# Mutating a nanobody against a Pseudomonas Hpt domain

A methionine marks this site on the Hpt domain-containing protein from Pseudomonas, lying in a small nonpolar patch on helices otherwise rich in glutamate and glutamine.

Target sequence: MAGDIDLTSLEQLSRGDTASLQSLLQDLAASNEQDMARLMQLFTQHDVTGLADLAHRVKGGARIIKAQRLIQACEALESACAGLNSAVLTEAVDGLQQAMEQLEQQLAVNLI

Starting nanobody (VHH) sequence: EVQLVESGGGLVQAGGSLRLSCAASGSIFIILLRRWYRQAPGKQRELVASIFRSGSTEYVDSVKGRFTISRDNAENTLYLQMNSLKPEDTAVYYCWDLIVGPDYGRYWGQGTQVTVSS

The two are predicted to dock like this:
């Protein structure tokens, strides 16, 4: 399903080792939680340049784990940051927040 | 300093109900994510339910249809309504919050005991 995390890619990165998979999932969850916090901080500060930079960086990580919903949300935020419409920007920030929330839950159900 | 305090635990017969509360206090800008975890004797702490800043909720399969997570944002209070309780639900229940204040952080409550007798 588009936007879902690709567990096959994660299992390959862990080489099938359960302990390594758990460590990778923990690192992804910690990074995702930090990014969620930073998204809200940048939006509250009206830091449009910071928002574009965050979206670009998060998109890079999302491509590695093939998180399609997250990739699409990051692209929408990058596009919104290039524009002048504050309503479009708010919608893109909300969309990225929701994609990060979905990723967080997917990671949480796979953590011990 | 952020503090989480659970309440509402106790002893209840199987089939009964309890409502847990978790009050968050301190320097809080935004609560990004709130969860209930539980830990039964001799077991690892496990996820029970999540409520996200967006309002979306998620549950583990063993509690779906029986437990409801909710919140009161005006009071920074998290709830867990537990119905149709089973002896297997016996555990210490913890709230967990991801909060932005001066910095962001993950916070645990001290836990509240829930005991379900046969």
């Amino acid at each position: 399903m588009a936007g879902d995390i690709d567990l096959t890619s994660l299992e390959q990165l862990s080489r099938g080792d359960t302990a390594s998979l758990q460590s990778l999932l923990q690192d992804l969850a910690a990074s995702n939680e930090q990014d969620m916090a930073r998204l809200m901080q940048l939006f509250t500060q009206h830091d449009v340049t910071g928002l574009a930079d965050l979206a670009h960086r998060v998109k890079g990580g999302a491509r590695i784990i093939k998180a399609q919903r997250l990739i699409q949300a990051c692209e929408a935020l990058e596009s919104a940051c290039a524009g002048l419409n504050s309503a479009v920007l708010t919608e893109a920030v909300d969309g990225l927040q929701q994609a990060m929330e979905q990723l967080e839950q997917q990671l949480a159900v796979n953590l011990i | 300093e952020v503090q989480l305090v659970e309440s509402g635990g106790g002893l209840v017969q199987a089939g009964g109900s309890l409502r847990l509360s978790c009050a968050a206090s301190g320097s809080i800008f935004i609560i990004l994510l709130r969860r209930w975890y539980r830990q039964a004797p001799g077991k690892q702490r496990e996820l029970v339910a999540s409520i996200f800043r967006s309002g979306s909720t998620e549950y583990v399969d063993s509690v779906k249809g029986r437990f409801t997570i909710s919140r009161d944002n005006a009071e920074n209070t998290l709830y867990l309504q537990m119905n149709s309780l089973k002896p297997e639900d016996t555990a210490v229940y913890y709230c967990w919050d991801l909060i932005v204040g001066p910095d962001y952080g993950r916070y645990w409550g001290q836990g509240t005991q829930v005991t379900v007798s046969s």

All structures and outcomes here were computed rather than measured, so real binding may differ. Numbering runs sequentially along each chain and follows no antibody scheme.

That methionine, target Met40, formed its patch with Met36 and Ala37, and binder Leu32 lay across it. Nearby, binder Arg35 and Arg106 made salt bridges to target Glu104 and Glu33, respectively. All three binding loops (CDR1, CDR2 and CDR3) took part. Each variant was made from, and compared with, the best design so far.

## Phe52His and Tyr104Leu

When Phe52His and Tyr104Leu went into the binder, predicted affinity fell sharply. In CDR2, Phe52 had rested on target Glu101, Glu104 and Gln105, while Tyr104 in CDR3 had covered target Gln34 and Ala37. The variant could not be placed reliably, and neither mutation could be blamed alone.

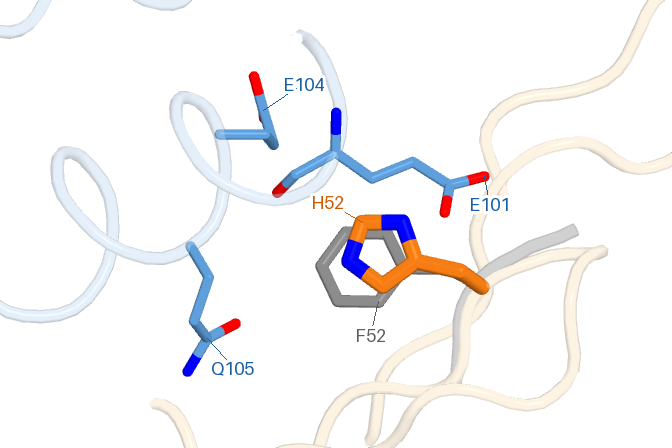
Phe52His is laid onto the earlier pose, with the old side chain gray, the new one orange, and target Glu101, Glu104 and Gln105 blue. Here and below, any dashes link polar atoms that lie close in one sampled model; the discussion ignores those that don't recur across predictions.

## Phe52Lys and Arg53Met

As for Phe52Lys with Arg53Met, modelled binding suffered badly. These CDR2 mutations removed the aromatic ring and the arginine that had touched target Met40 and hydrogen-bonded to Gln97. No convincing pose emerged, although lysine might have seemed suited to the nearby glutamates.

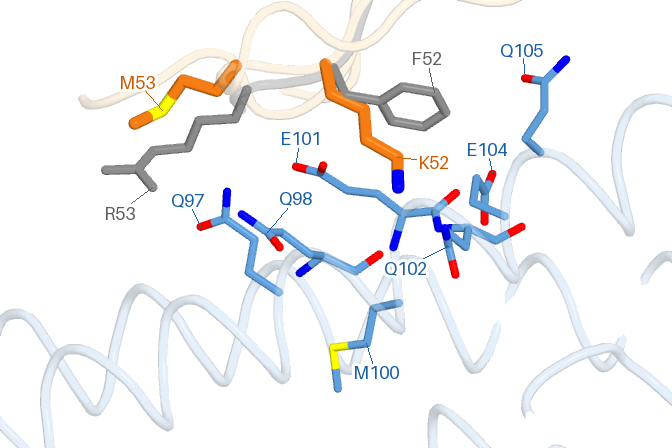
Phe52Lys and Arg53Met are overlaid on the earlier pose near target Gln97, Glu101, Glu104 and Gln105.

## Phe29Asp and Glu58Leu

Phe29Asp with Glu58Leu was an upgrade to predicted binding, and both were carried forward. In CDR2, Leu58 kept the contact with target Gln105 and added Val109, plausibly helping by putting nonpolar surface in place of a negative charge near an acidic site. Position 29 in CDR1 had no stable contact before or after, though its contribution was not isolated. Binder Ile30 also reached target Met40, while binder Ser50 lost its hydrogen bond to target Gln105.

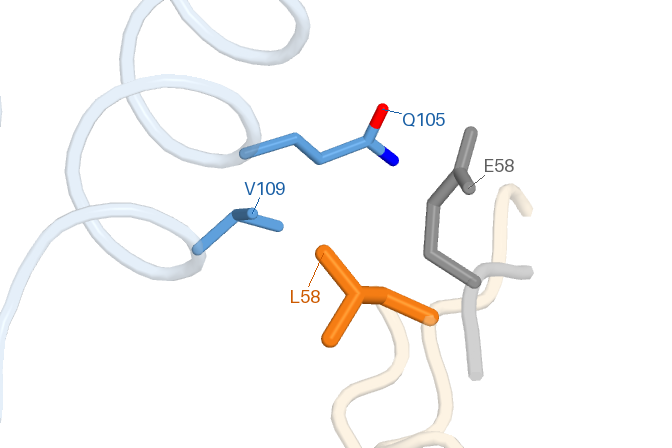
Glu58Leu is shown beside target Gln105 and Val109.

## Arg35Lys

When Arg35Lys was introduced, computed affinity rose, and the mutation was kept. The CDR1 arginine had paired only with target Glu104, whereas lysine bridged Glu33 and Glu104. Its compact charged tip probably fitted better between the carboxylates. Elsewhere, binder Leu98 picked up target Ala37, and binder Tyr104 moved from target Gln34 to Gln41.

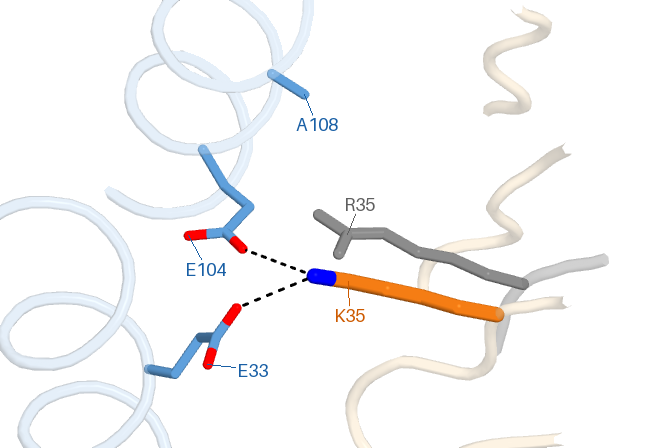
Arg35Lys appears with target Glu33, Glu104 and Ala108.

## Ser54Asn and Trp96Asn

With Ser54Asn and Trp96Asn, predicted binding suffered greatly. Ser54 in CDR2 had hydrogen-bonded to target Glu101, and Trp96 in CDR3 had leaned on target Glu33. The nanobody adopted a different pose, with Asn54 only grazing target Gln26, Leu111 and Ile112 and Asn96 finding no lasting partner. Either loss could have been responsible.

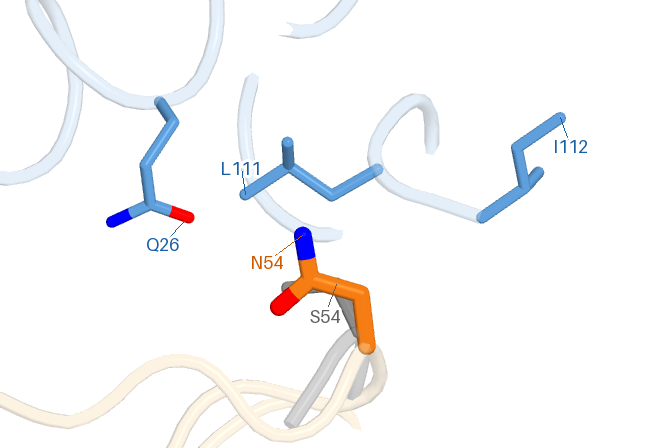
Ser54Asn is shown near target Gln26, Leu111 and Ile112, with the old binder laid onto the new pose.

## Leu33Pro

Leu33Pro amounted to a severe downgrade in modelled binding. The CDR1 leucine had lain against target Glu104, and the variant had no dependable pose. Proline restricts the backbone and lacks an amide hydrogen, so it may have distorted the loop as well as removing a contact.

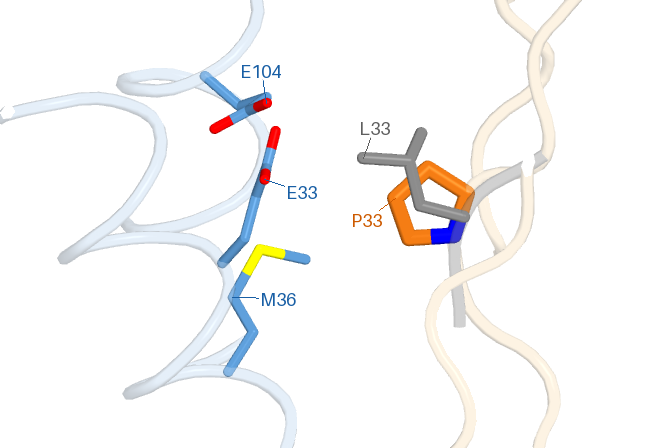
Leu33Pro is overlaid on the earlier pose beside target Glu33, Met36 and Glu104.

## Gly101Tyr

When Gly101Tyr went in, predicted affinity held, and the mutation was not kept. The CDR3 glycine had only brushed target Gln41, while tyrosine lay against Gln41 and Thr44 and hydrogen-bonded to the latter. However, binder Leu98 lost target Ala37 and binder Tyr104 lost target Gln41, perhaps cancelling the gain.

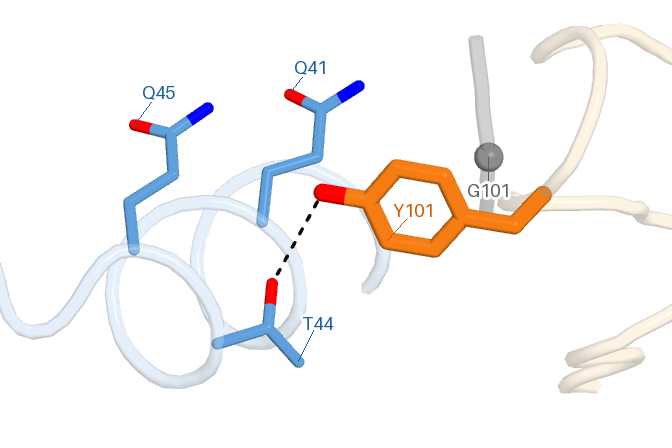
Gly101Tyr appears with target Gln41, Thr44 and Gln45.

## Leu98Asp

In the case of Leu98Asp, computed binding weakened drastically. Leu98 in CDR3 had sat against target Glu33 and Ala37, and the variant could not be positioned with confidence. Aspartate probably sacrificed nonpolar packing while bringing a negative charge close to that glutamate.

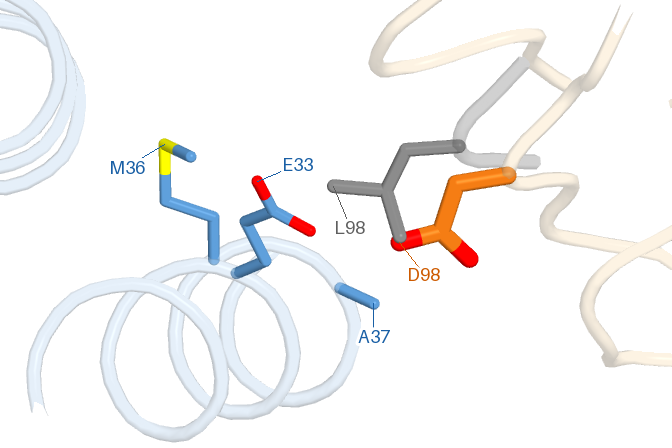
Leu98Asp is shown with target Glu33, Met36 and Ala37.

## Tyr104Thr

Tyr104Thr was a step up in predicted binding and joined the best design so far. The CDR3 tyrosine had covered target Ala37 and Gln41. Threonine stayed against Gln41 and added a hydrogen bond to it, suggesting that a well-placed hydroxyl was worth more here than a large ring.

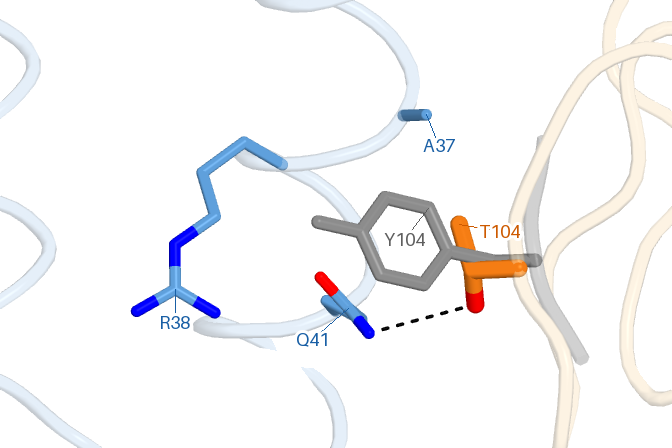
Tyr104Thr appears beside target Ala37, Arg38 and Gln41.

## Leu58Ile and Val100Ile

When Leu58Ile and Val100Ile were added, expected affinity dropped steeply. Binder position 58, by now resting on target Ala108, gained Gln105, and position 100 in CDR3 added target Met40 to Ala37 and Gln41. Binder Phe52 also reached target Met36. Yet binder Arg53 lost its hydrogen bond to target Gln97, and binder Ser54 lost its backbone hydrogen bond to target Glu101. The extra packing may have unseated CDR2.

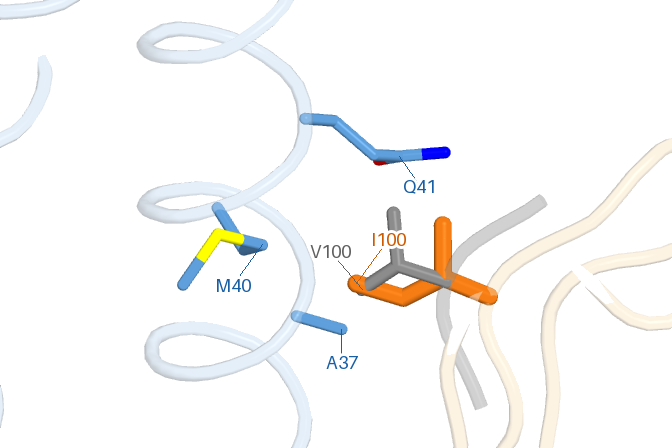
Val100Ile is shown with target Ala37, Met40 and Gln41.

## Leu98Ile

As for Leu98Ile, modelled binding suffered heavily. Isoleucine kept the contact with target Glu33 and added Ala37, but binder Leu32 lost target Met36, binder Val100 lost target Ala37, and the backbone hydrogen bond between binder Ser54 and target Glu101 disappeared. Branching closer to the backbone apparently disturbed the surrounding fit.

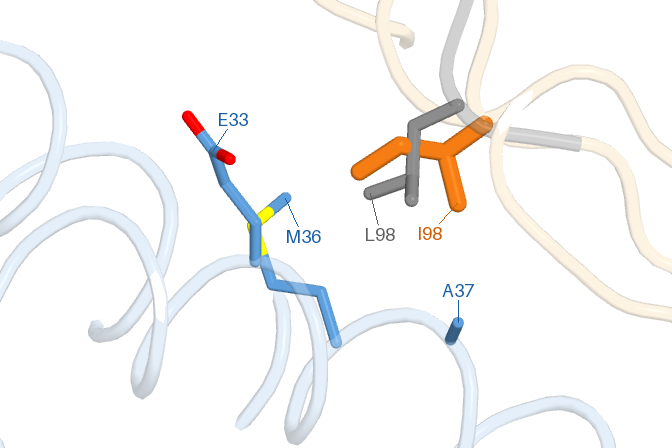
Leu98Ile appears with target Glu33, Met36 and Ala37.

## Lys35Leu

Lys35Leu proved a major downgrade to predicted binding. Leucine could not form the salt bridges to target Glu33 and Glu104, and only skimmed Gln105 and Ala108. The pose shifted, taking binder Leu32 off the methionine patch and bringing it and Leu33 to target Glu101. The positive charge had probably held the nanobody in register.

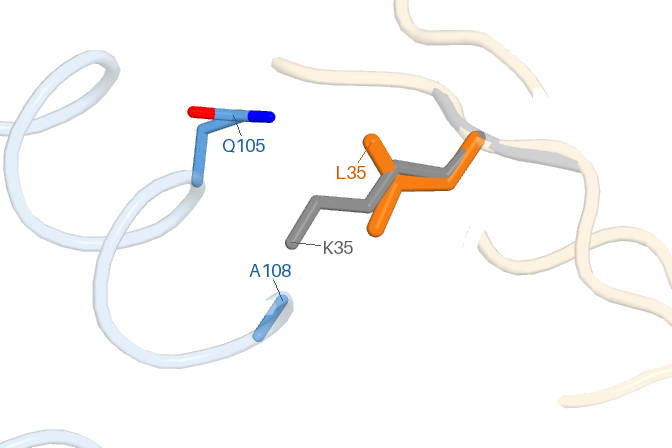
Lys35Leu is shown near target Gln105 and Ala108, with the old binder laid onto the new pose.

## Leu98Trp

When Leu98Trp entered the binder, computed affinity plunged. Leucine had fitted against target Glu33, whereas tryptophan gave no trustworthy pose. Taken with aspartate and isoleucine, this suggested that the position depended on leucine's particular size and shape.

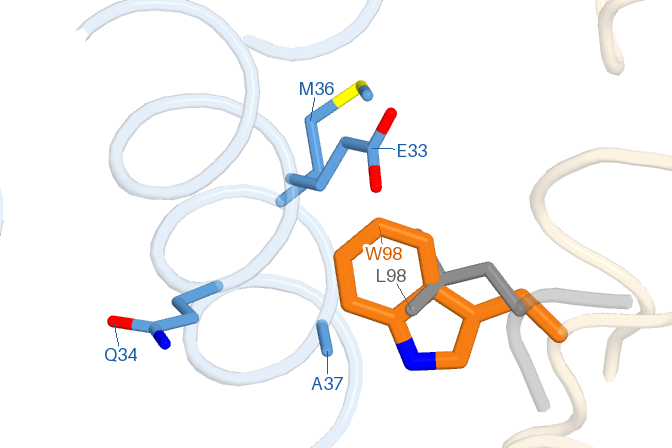
Leu98Trp appears with target Glu33, Gln34, Met36 and Ala37.

## Leu32Phe

With Leu32Phe, predicted binding deteriorated greatly. Leu32 in CDR1 had spanned target Met36, Ala37 and Met40, and the variant's placement was uncertain. Phenylalanine is also nonpolar, but its rigid ring may have been too bulky for the space.

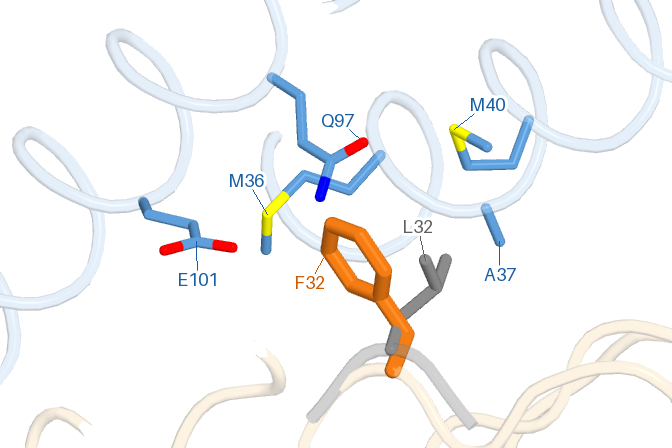
Leu32Phe is shown with target Met36, Ala37, Met40, Gln97 and Glu101.

## Leu32Met and Leu98Gly

Leu32Met with Leu98Gly was a large step down in modelled binding. The leucines had covered the target's methionine patch and Glu33. In the different pose that resulted, binder Met32 had no consistent partner and Gly98 scarcely reached target Gln98 and Gln102. The sensitivity of binder position 98 made glycine a plausible cause, but neither mutation was tested alone.

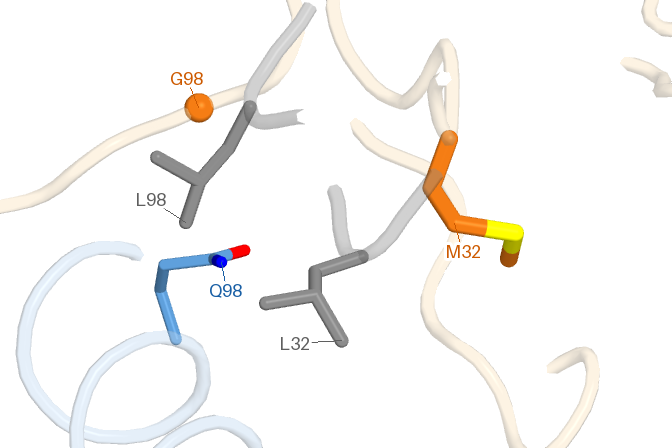
Leu32Met and Leu98Gly are shown with target Gln98, the old binder laid onto the new pose.

## Leu58Met

When Leu58Met was introduced, expected affinity stayed about level, and leucine was retained. Both side chains rested on target Ala108, so methionine seemed to supply much the same nonpolar contact.

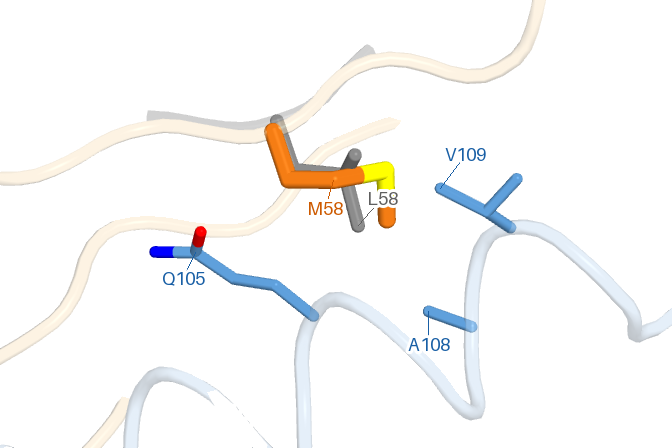
Leu58Met appears beside target Gln105, Ala108 and Val109.

## Leu32Glu and Ser54Arg

In the case of Leu32Glu with Ser54Arg, predicted binding was essentially unaffected, and neither was kept. Glu32 retained only Met36 of the target's patch. Arg54 traded hydrogen bonding to target Glu101 for a salt bridge to Asp94 and packing against Gln98 and Glu101. Binder Phe52 reached target Met36 and binder Ser56 hydrogen-bonded to target Gln105, while binder Thr104 lost packing against target Gln41. Gains and losses may have balanced.

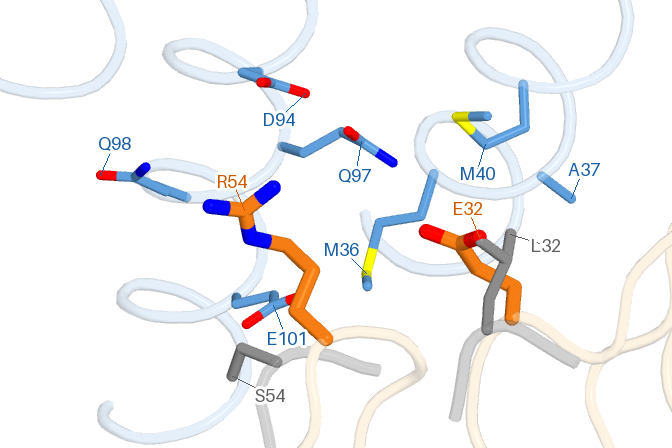
Leu32Glu and Ser54Arg are shown with target Met36, Ala37, Met40, Asp94, Gln98 and Glu101.

## Leu32Phe and Ser56Asn

Leu32Phe with Ser56Asn was a steep downgrade to computed binding. Leu32 had covered the methionine patch, while Ser56 in CDR2 had only lightly touched target Gln105. No reliable pose was found, as with phenylalanine alone, so the ring was probably sufficient cause.

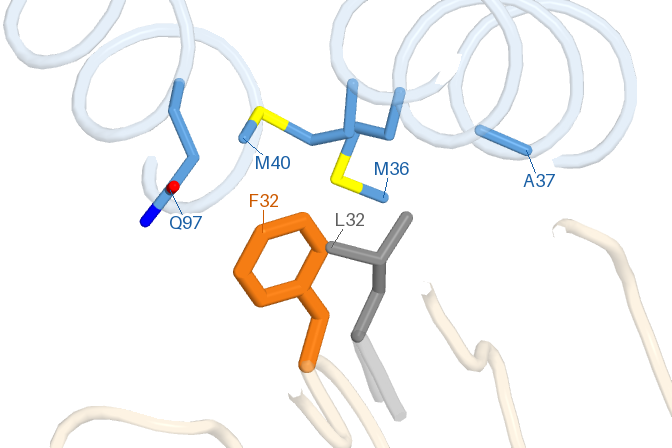
Leu32Phe appears with target Met36, Ala37, Met40 and Gln97.

## Ile30Val and Thr104Ile

When Ile30Val and Thr104Ile went in, predicted affinity fell. In CDR1, the shorter Val30 hardly reached target Met40, where isoleucine had packed. Binder Ile104 lay against target Ala37 and Gln41 but lacked the hydroxyl for threonine's hydrogen bond. Either loss, or both, could explain the decline.

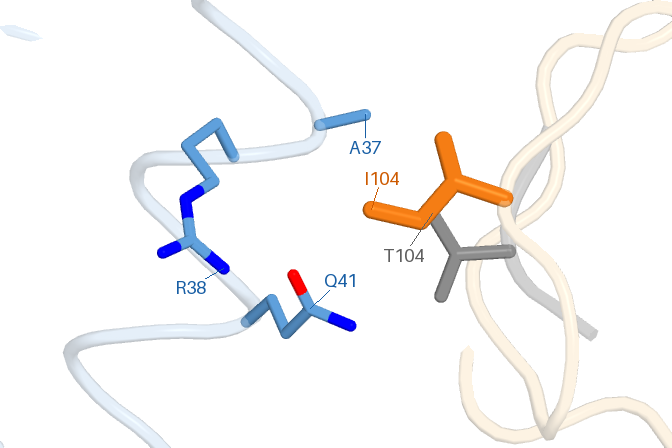
Thr104Ile is shown beside target Ala37, Arg38 and Gln41.

## What this target wants from a binder

The best design overall carried Phe29Asp, Arg35Lys, Glu58Leu and Tyr104Thr, and its predicted binding was far better than that of the starting nanobody.

Final sequence: EVQLVESGGGLVQAGGSLRLSCAASGSIDIILLRKWYRQAPGKQRELVASIFRSGSTLYVDSVKGRFTISRDNAENTLYLQMNSLKPEDTAVYYCWDLIVGPDTGRYWGQGTQVTVSS

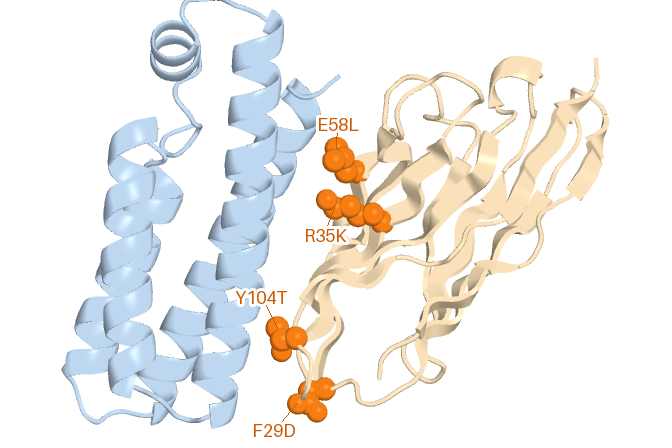
The whole final complex is shown with the target pale blue, the binder pale orange, and side chains that differ from the start as orange spheres.

The predictions favored a positive charge between target Glu33 and Glu104, best supplied by binder Lys35, with binder Arg106 also pairing with Glu33. Around it they favored closely fitted nonpolar side chains: binder Ile30 and Leu32 on the methionine patch, Leu33 against target Glu104, Trp96 and Leu98 against target Glu33, and Val100 on target Ala37 and Gln41.

In CDR2, the favored arrangement laid the ring of Phe52 across target Glu101, Glu104 and Gln105, with binder Arg53 and Ser54 hydrogen-bonded to target Gln97 and Glu101. Binder position 58 accepted leucine or methionine, and position 104 did best with a small hydroxyl-bearing side chain facing target Gln41.

The predictions disfavored removing the charge at binder position 35, proline at 33, phenylalanine at 32, every replacement tried at 98, and both variants that replaced Phe52. Glutamate at 32 was tolerated alongside Arg54 but was never tried alone. Extra packing brought no predicted benefit when it displaced the hydrogen bonds of CDR2.